# Fitting a minibinder to an actinomycete DUF3558 protein

The surface this binder covers is a stretch of β-strands bordered by short helices and loops, where aromatic and aliphatic side chains mingle with charged ones. It belongs to a DUF3558 family protein from Actinomycetes, possibly a single domain of it. The binder has 63 residues, forming two helices joined by a loop.

Target sequence: MIAAVVVLSGCGTGDGEETTSTTAEATTSAAEQPGNPWDLPLEQRPALFDPCAEVPIEVIEQGLGSPVSPVAAYENHLPKDLMSCGWRSENAELTILTTWKSREDYQADRSFDVSSTHEELNGRVGMRLLDAIGNPDETCLQLFFTERGTAWIQFHITDLYLEFEGQRRSNACEVMEQVSQPIMEHLPKGDFQ

Starting binder: DMEKIIEKFFRKFPYLINMFFILIDLAKGNPDYSDKILEEFIKEFIKLYEEFLKKFKEELEKQ

This is the structural model for those sequences.
Amino acid sequence: MIAAVVVLSGCGTGDGEETTSTTAEATTSAAEQPGNPWDLPLEQRPALFDPCAEVPIEVIEQGLGSPVSPVAAYENHLPKDLMSCGWRSENAELTILTTWKSREDYQADRSFDVSSTHEELNGRVGMRLLDAIGNPDETCLQLFFTERGTAWIQFHITDLYLEFEGQRRSNACEVMEQVSQPIMEHLPKGDFQ
Amino acid sequence: DMEKIIEKFFRKFPYLINMFFILIDLAKGNPDYSDKILEEFIKEFIKLYEEFLKKFKEELEKQ
């Protein structure tokens, strides 16, 4: 005949919530990261990396091993939506573009097959795609999810027989490490997503 | 060689179409860019076709 009385003490949701107290502004040495831009709303994110402005044409010529000219059709300058630049040599094209599209957005794009969700390229991990529509041997595509957007590096061998630098290749990805190596230091930092 | 001229054109053409659709898809949320992308790709298609016709006609004259 005993009622066990349970002490109720869970009241008081801390109302009063617009407490804005931020506190830790103690910067210890290397903690100068501003935060993850992917956590911001799109309109608050930094401008996308601009490959036309930030990757010298000589770097592209070094990667492709031959003279190049810009491809006007591949050039776009929308700082919040799409920045892109393309270059063409005798037997190849290289395109660099950036967007704020996520890893999930690119994985859902039916224009591509995901070859690897974790692929190293010149010591940097990204996502490797192949063209799902055209000939997958002609194009190699690597994505890096950076602090200034998702950087897209696309290499395309335009020769009918996949000849590049005097050698017939089995596929474009065979030489992607070599082609992209001088470009890597010009890409924005970060490995998000 | 006529066969090489034809093959070169028909291999480059599909790639250019694929690049067009990639860029249009990536920019589709911005109407200011759709017309520009289309215009630049039309110019590129015309250039490719004119180069093909020139080489094709030259090869016919040799035969």

All structures and effects on binding here are computed, not measured. Each candidate changes the working design, the best binder so far, and is compared with it.

## L23F

Q: L23, in the binder's first helix, rests against target Y74. Plainly put, is L23F predicted to help or harm binding?

A: It helps. F23 keeps Y74 and also reaches target S84 and L97, so the larger ring probably fills space that leucine leaves open. L23F enters the working design.

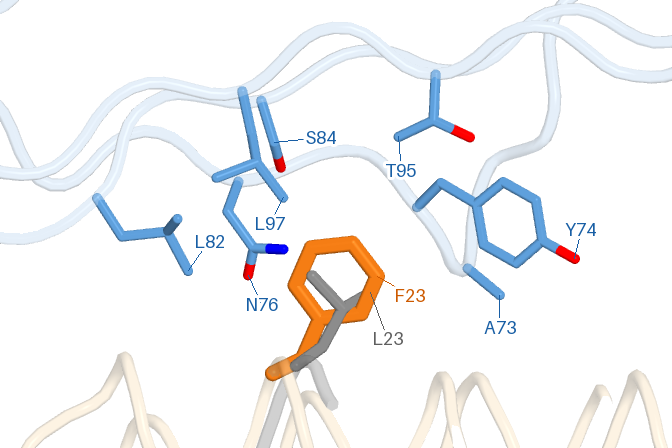
L23F near target Y74, S84 and L97, with the old side chain in gray, the new one in orange and target residues in blue. In every panel, a dashed line is a polar contact in that particular model; the description keeps to bonds found in a majority of the models.

## P14Q

Q: P14, in the first helix, has no lasting contact with the target. Is the P14Q variant predicted to hold on more tightly?

A: Seemingly not; its grip stays similar. Q14 finds no partner either. Hydrogen bonds from binder Y15 to target E93 and binder N18 to target D131 disappear at no evident cost. The working design stands.

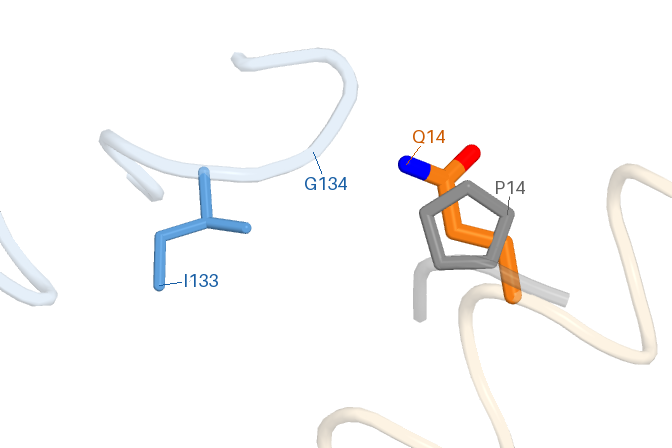
P14Q beside target I133 and G134.

## R11K, Y15E and E44D

Q: R11 lies against target L160. Y15 hydrogen-bonds to target E93 and Q154 and leans on H156. E44 touches target A73 and forms a salt bridge with R88. Should R11K, Y15E and E44D go into affinity maturation?

A: No; together they severely undermine predicted binding, and no reliable complex emerges. Replacing a ring with a negative charge near target E93 is a plausible culprit, but no change is isolated.

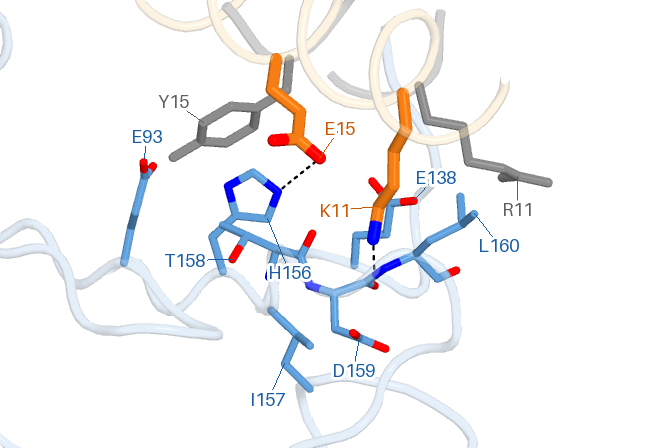
Y15E and R11K near target E93, E138, H156 and L160.

## K8R, K28R and F41L

Q: K8 grazes target L160, K28 grazes target D81, and F41, in the second helix, sits against target A73 and Y74. Is K8R with K28R and F41L a predicted gain, loss or neutral for binding?

A: A large loss. R8 settles against L160, but R28 and L41 keep no contact, and binder F23 leaves target S84. Removing the ring at 41 may loosen the packing around Y74, though the blame could be shared.

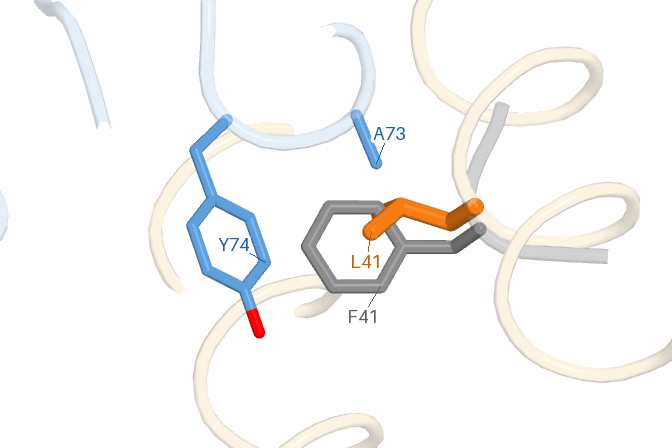
F41L beside target A73 and Y74.

## R11N and K12E

Q: R11 lies against target L160, and K12 only brushes target T158. Is R11N with K12E a predicted upgrade?

A: Yes, an upgrade. N11 touches target N135 and hydrogen-bonds to E138, while E12 hydrogen-bonds to target H156. Binder K4 and I5 now meet target L160. A better fit along this edge apparently outweighs placing E12 near the like-charged E138. Both changes are carried forward.

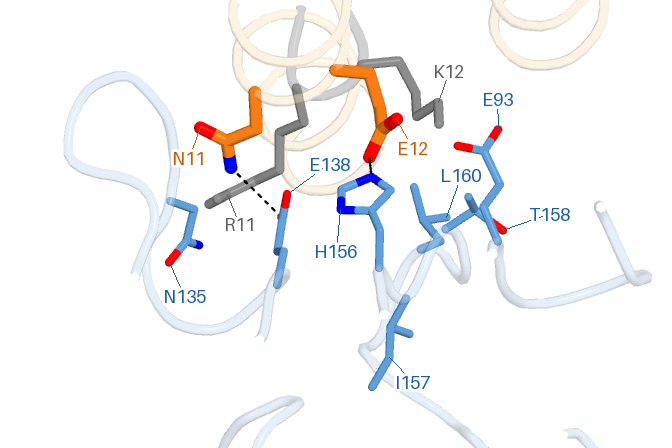
R11N and K12E near target N135, E138, H156 and L160.

## N11A, Y15L, N18D and L26R

Q: N11 hydrogen-bonds to target E138, Y15 to target E93 and Q154, and N18 to target S111. L26 nestles among target L82, L97, T99 and K101. Would N11A, Y15L, N18D and L26R make a stronger or weaker candidate?

A: Far weaker in prediction, with no dependable binding position. The set removes hydrogen-bonding groups and puts a positive charge in a largely nonpolar spot beside K101. Either could be responsible.

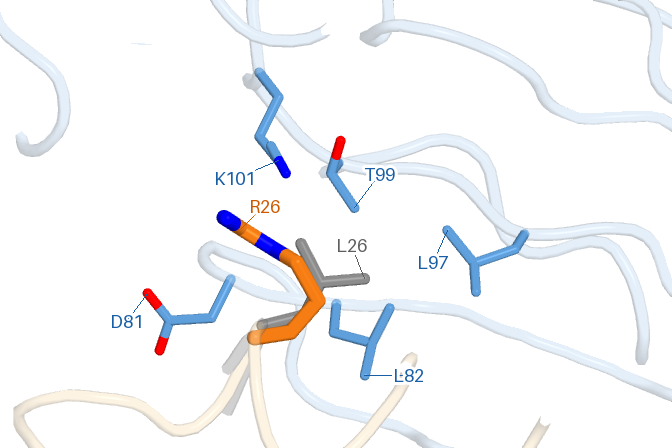
L26R among target L82, L97, T99 and K101.

## M19Y

Q: M19, midway along the first helix, touches target Y74. Does M19Y help or harm predicted binding?

A: It harms it greatly, and the binder can no longer be placed with confidence. This is a lone change, so the cause is clear, although the mechanism is inferred: a bulky, rigid ring probably cannot fit where flexible methionine does.

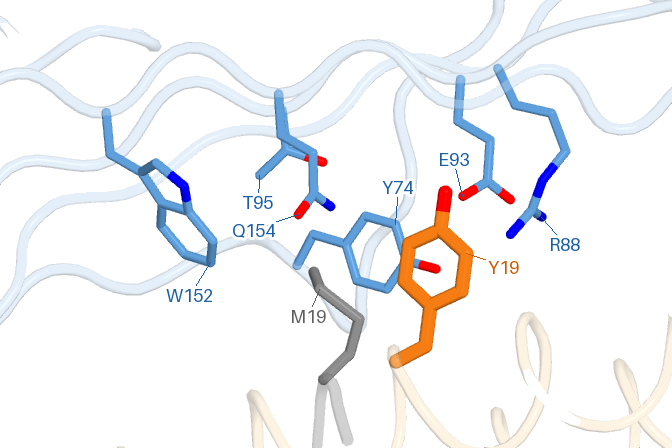
M19Y laid onto the earlier design's pose, near target Y74, T95, W152 and Q154.

## K4E, N11H, K36Y and F56L

Q: K4 rests on target L160 and Y161, N11 hydrogen-bonds to target E138, K36 bonds to the backbone of target E75, and F56 is out of contact. With K4E, N11H, K36Y and F56L, is the modelled grip tighter?

A: Seemingly not; it loosens. H11 and Y36 preserve those hydrogen bonds, but E4 only skims Y161. Binder I5 leaves L160, and binder K8 loses its salt bridge to E138. Poorer contact at the start of the first helix may contribute.

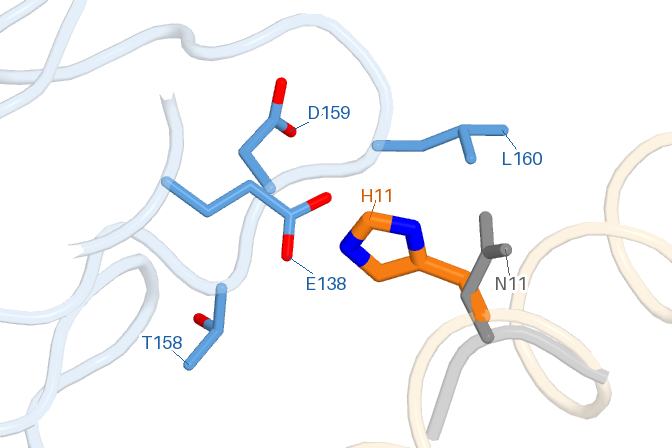
N11H near target E138 and L160, with the old binder laid onto the new pose.

## I5G, N30Y and I37L

Q: I5 touches target L160, while N30, in the connecting loop, grazes target L78 and I37 grazes target N76. Do I5G, N30Y and I37L belong in affinity maturation?

A: Not as a set; predicted binding falls. Y30 gains contact with L78 and a hydrogen bond to target D81, and L37 stays marginal. G5, however, touches nothing, and binder K8 lets go of target E138. Glycine also tends to destabilize helices, which may mask a benefit at 30.

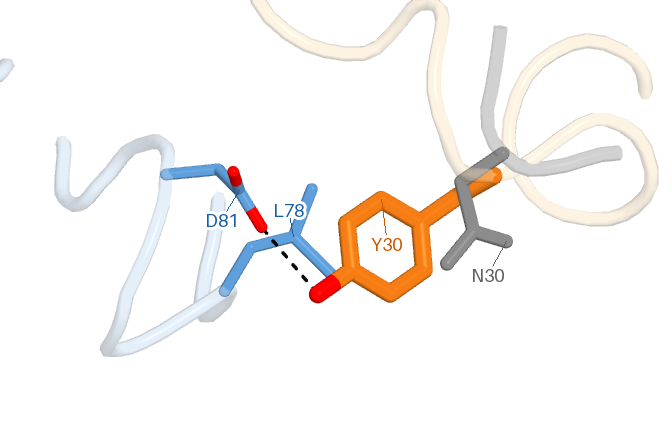
N30Y beside target L78 and D81.

## D1P, A27R, K36E and F41W

Q: D1 brushes target Y161, and A27 brushes target L78 and L82. K36 bonds to the backbone of target E75, and F41 rests on target A73 and Y74. Are D1P, A27R, K36E and F41W together a predicted gain, loss or neutral?

A: A loss. R27 hydrogen-bonds to target N76 and W41 to the backbone of A73, but the former packing at 41 goes, E36 loses its partner, and binder K4 leaves target L160 and Y161. The new bonds apparently do not compensate.

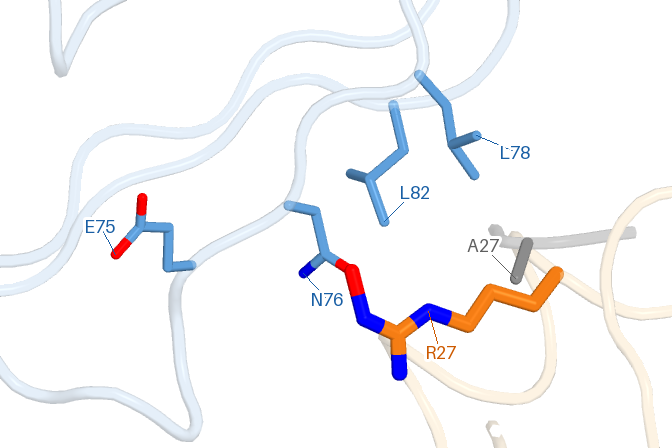
A27R near target N76, L78 and L82.

## K4E, E12K and Y15H

Q: K4 rests on target L160 and Y161, E12 hydrogen-bonds to target H156, and Y15 bonds to target E93 and Q154. Do K4E, E12K and Y15H upgrade predicted binding?

A: No, they are a downgrade. E4 makes only slight contact, K12 shifts to target L160 and the T158 backbone, and H15 bonds to target D131 and H156. Relieving the like-charge pairing of binder E12 with target E138 is not enough, perhaps because E12's bond to H156 is lost too.

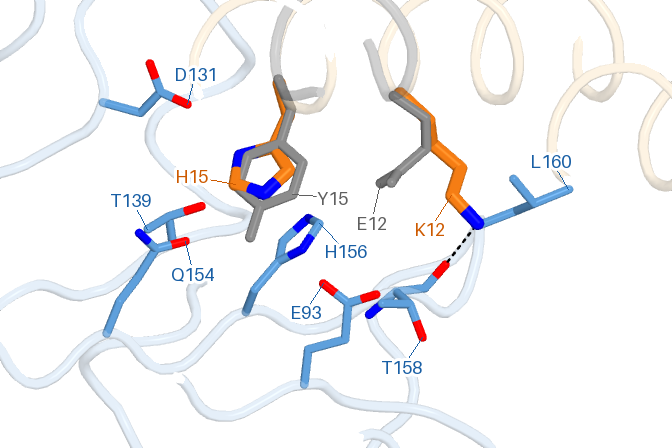
Y15H and E12K near target D131, H156, T158 and L160.

## K4E, P14I, Y15H and I22H

Q: K4 and Y15 have the contacts just described, P14 grazes target I133, and I22 sits against target F112 and W152. Would K4E, P14I, Y15H and I22H give a stronger or weaker candidate?

A: Stronger, by prediction. H22 keeps both aromatic neighbors and adds a hydrogen bond to target D131. H15 bonds to target E93, E4 bonds to target Y161, and I14 stays peripheral. K4E and Y15H also appear in the previous, weaker candidate, so the difference presumably lies in H22, I14 or keeping E12. All four changes are carried forward.

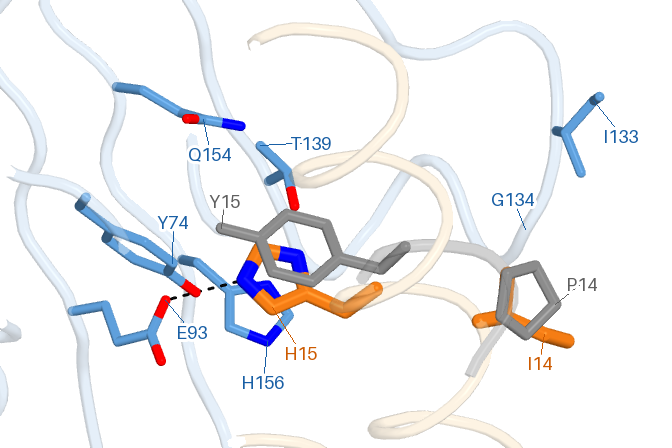
Y15H and P14I near target E93, I133, G134 and H156.

## N30H, Y33A and D35K

Q: N30 and D35 now have no stable target contact, and Y33 touches target L78. Are N30H, Y33A and D35K predicted to help or harm binding?

A: They help. H30 lies against L78 and hydrogen-bonds to target D81, A33 still touches L78, and K35 stays out of contact. Binder K36 gains a bond to the backbone of target A72, and binder I37 meets target N76. Trimming position 33 may let the second helix settle closer. All three join the working design.

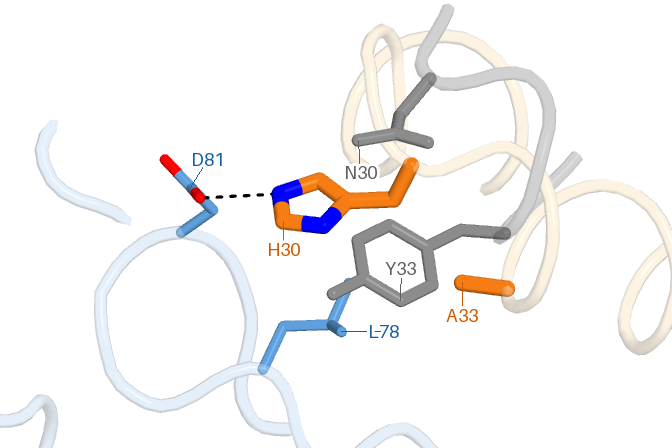
N30H and Y33A beside target L78 and D81.

## L26F

Q: L26 contacts target L82, L97, T99, K101 and W152. Is the L26F variant expected to hold on more tightly?

A: Seemingly not; its grip stays similar. F26 keeps all these neighbors except K101. The site appears to accept a larger nonpolar group without rewarding it, so leucine stays.

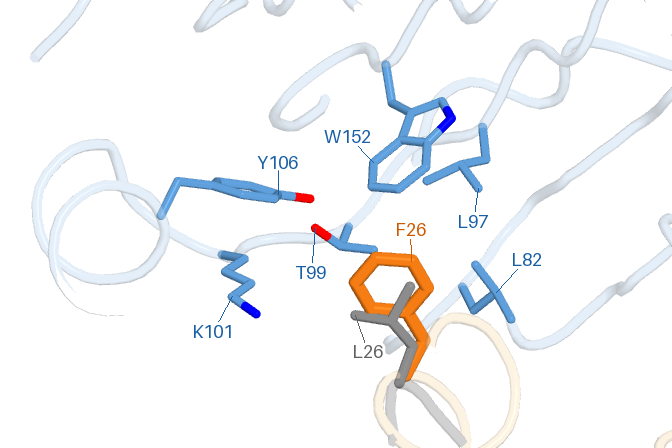
L26F among target L82, L97, T99 and W152, with the old binder laid onto the new pose.

## N11H, F23M, L26V and K47V

Q: N11 bonds to target E138, F23 covers target Y74, S84 and L97, L26 sits as just described, and K47 lies near the like-charged target R88. Should N11H, F23M, L26V and K47V advance to affinity maturation?

A: No; they undermine predicted binding. H11 keeps its bond and V47 removes the charge clash, but M23 loses S84, V26 reaches only target L82, and binder K36 loses its bonds to the target backbone. An underfilled nonpolar center is a likely reason.

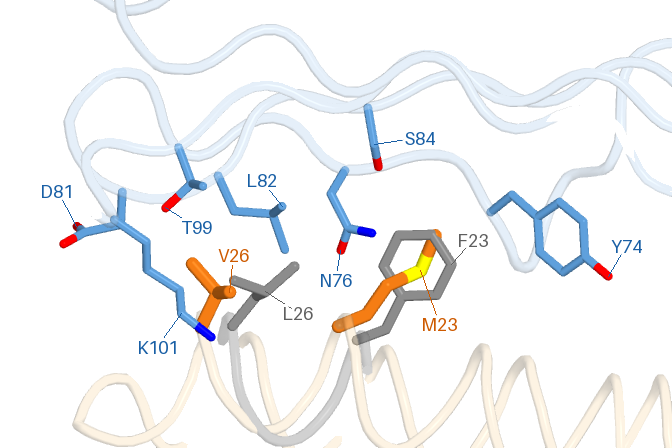
F23M and L26V near target Y74, L82, S84 and T99.

## M19N and F23L

Q: M19 touches target Y74, T95 and Q154, and F23 touches target Y74, S84 and L97. Is M19N with F23L a predicted gain, loss or neutral?

A: Neutral. N19 hydrogen-bonds to Y74 and Q154, and binder H22 gains a bond to target Y106. L23 trades S84 and L97 for target L82, and binder F41 loses its contacts. The new polar bonds may offset the lost packing. The working design stands.

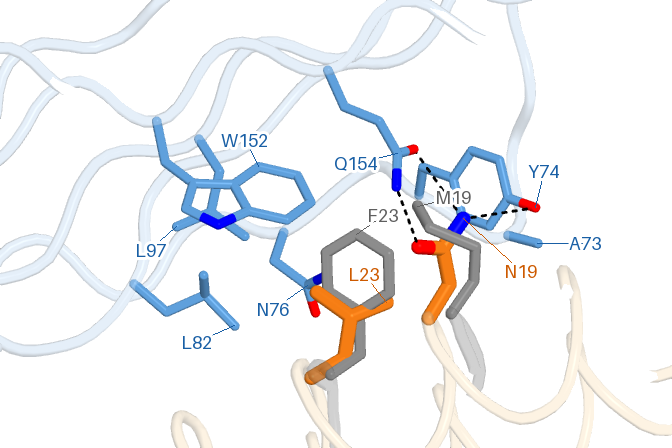
F23L and M19N near target Y74, L82, L97 and Q154.

## The resulting binder

The best design combines L23F, R11N, K12E, K4E, P14I, Y15H, I22H, N30H, Y33A and D35K. It has a confidently modelled interface and is predicted to bind far better than the starting binder.

Final sequence: DMEEIIEKFFNEFIHLINMFFHFIDLAKGHPDASKKILEEFIKEFIKLYEEFLKKFKEELEKQ

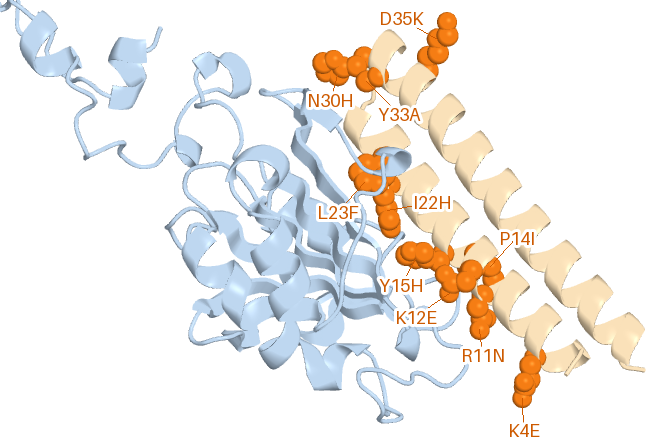
The final complex, with the target in pale blue, the binder in pale orange and side chains that differ from the start as orange spheres.

## What this target wants

The predictions favor a well-filled center, where binder positions 19, 22, 23 and 26 cover target Y74, L82, L97, F112 and W152. Phenylalanine suits 23, and leucine or phenylalanine suits 26. Position 19 takes methionine, or asparagine alongside L23. Histidine at 22 combines aromatic packing with a bond to target D131.

Around this center, the predictions favor polar partners: binder N11 for target E138, E12 for target H156, tyrosine or histidine at 15 for target E93, and H30 for target D81. On the second helix, the best design keeps K36 at the target backbone, F41 against target A73 and Y74, and E44 paired with target R88. Support for these choices comes from grouped changes, so individual credit is uncertain.

The clearest thing to avoid is tyrosine at 19. More tentatively, the predictions disfavor arginine or valine at 26, a non-aromatic residue at 15, glycine at 5, and leucine or tryptophan at 41.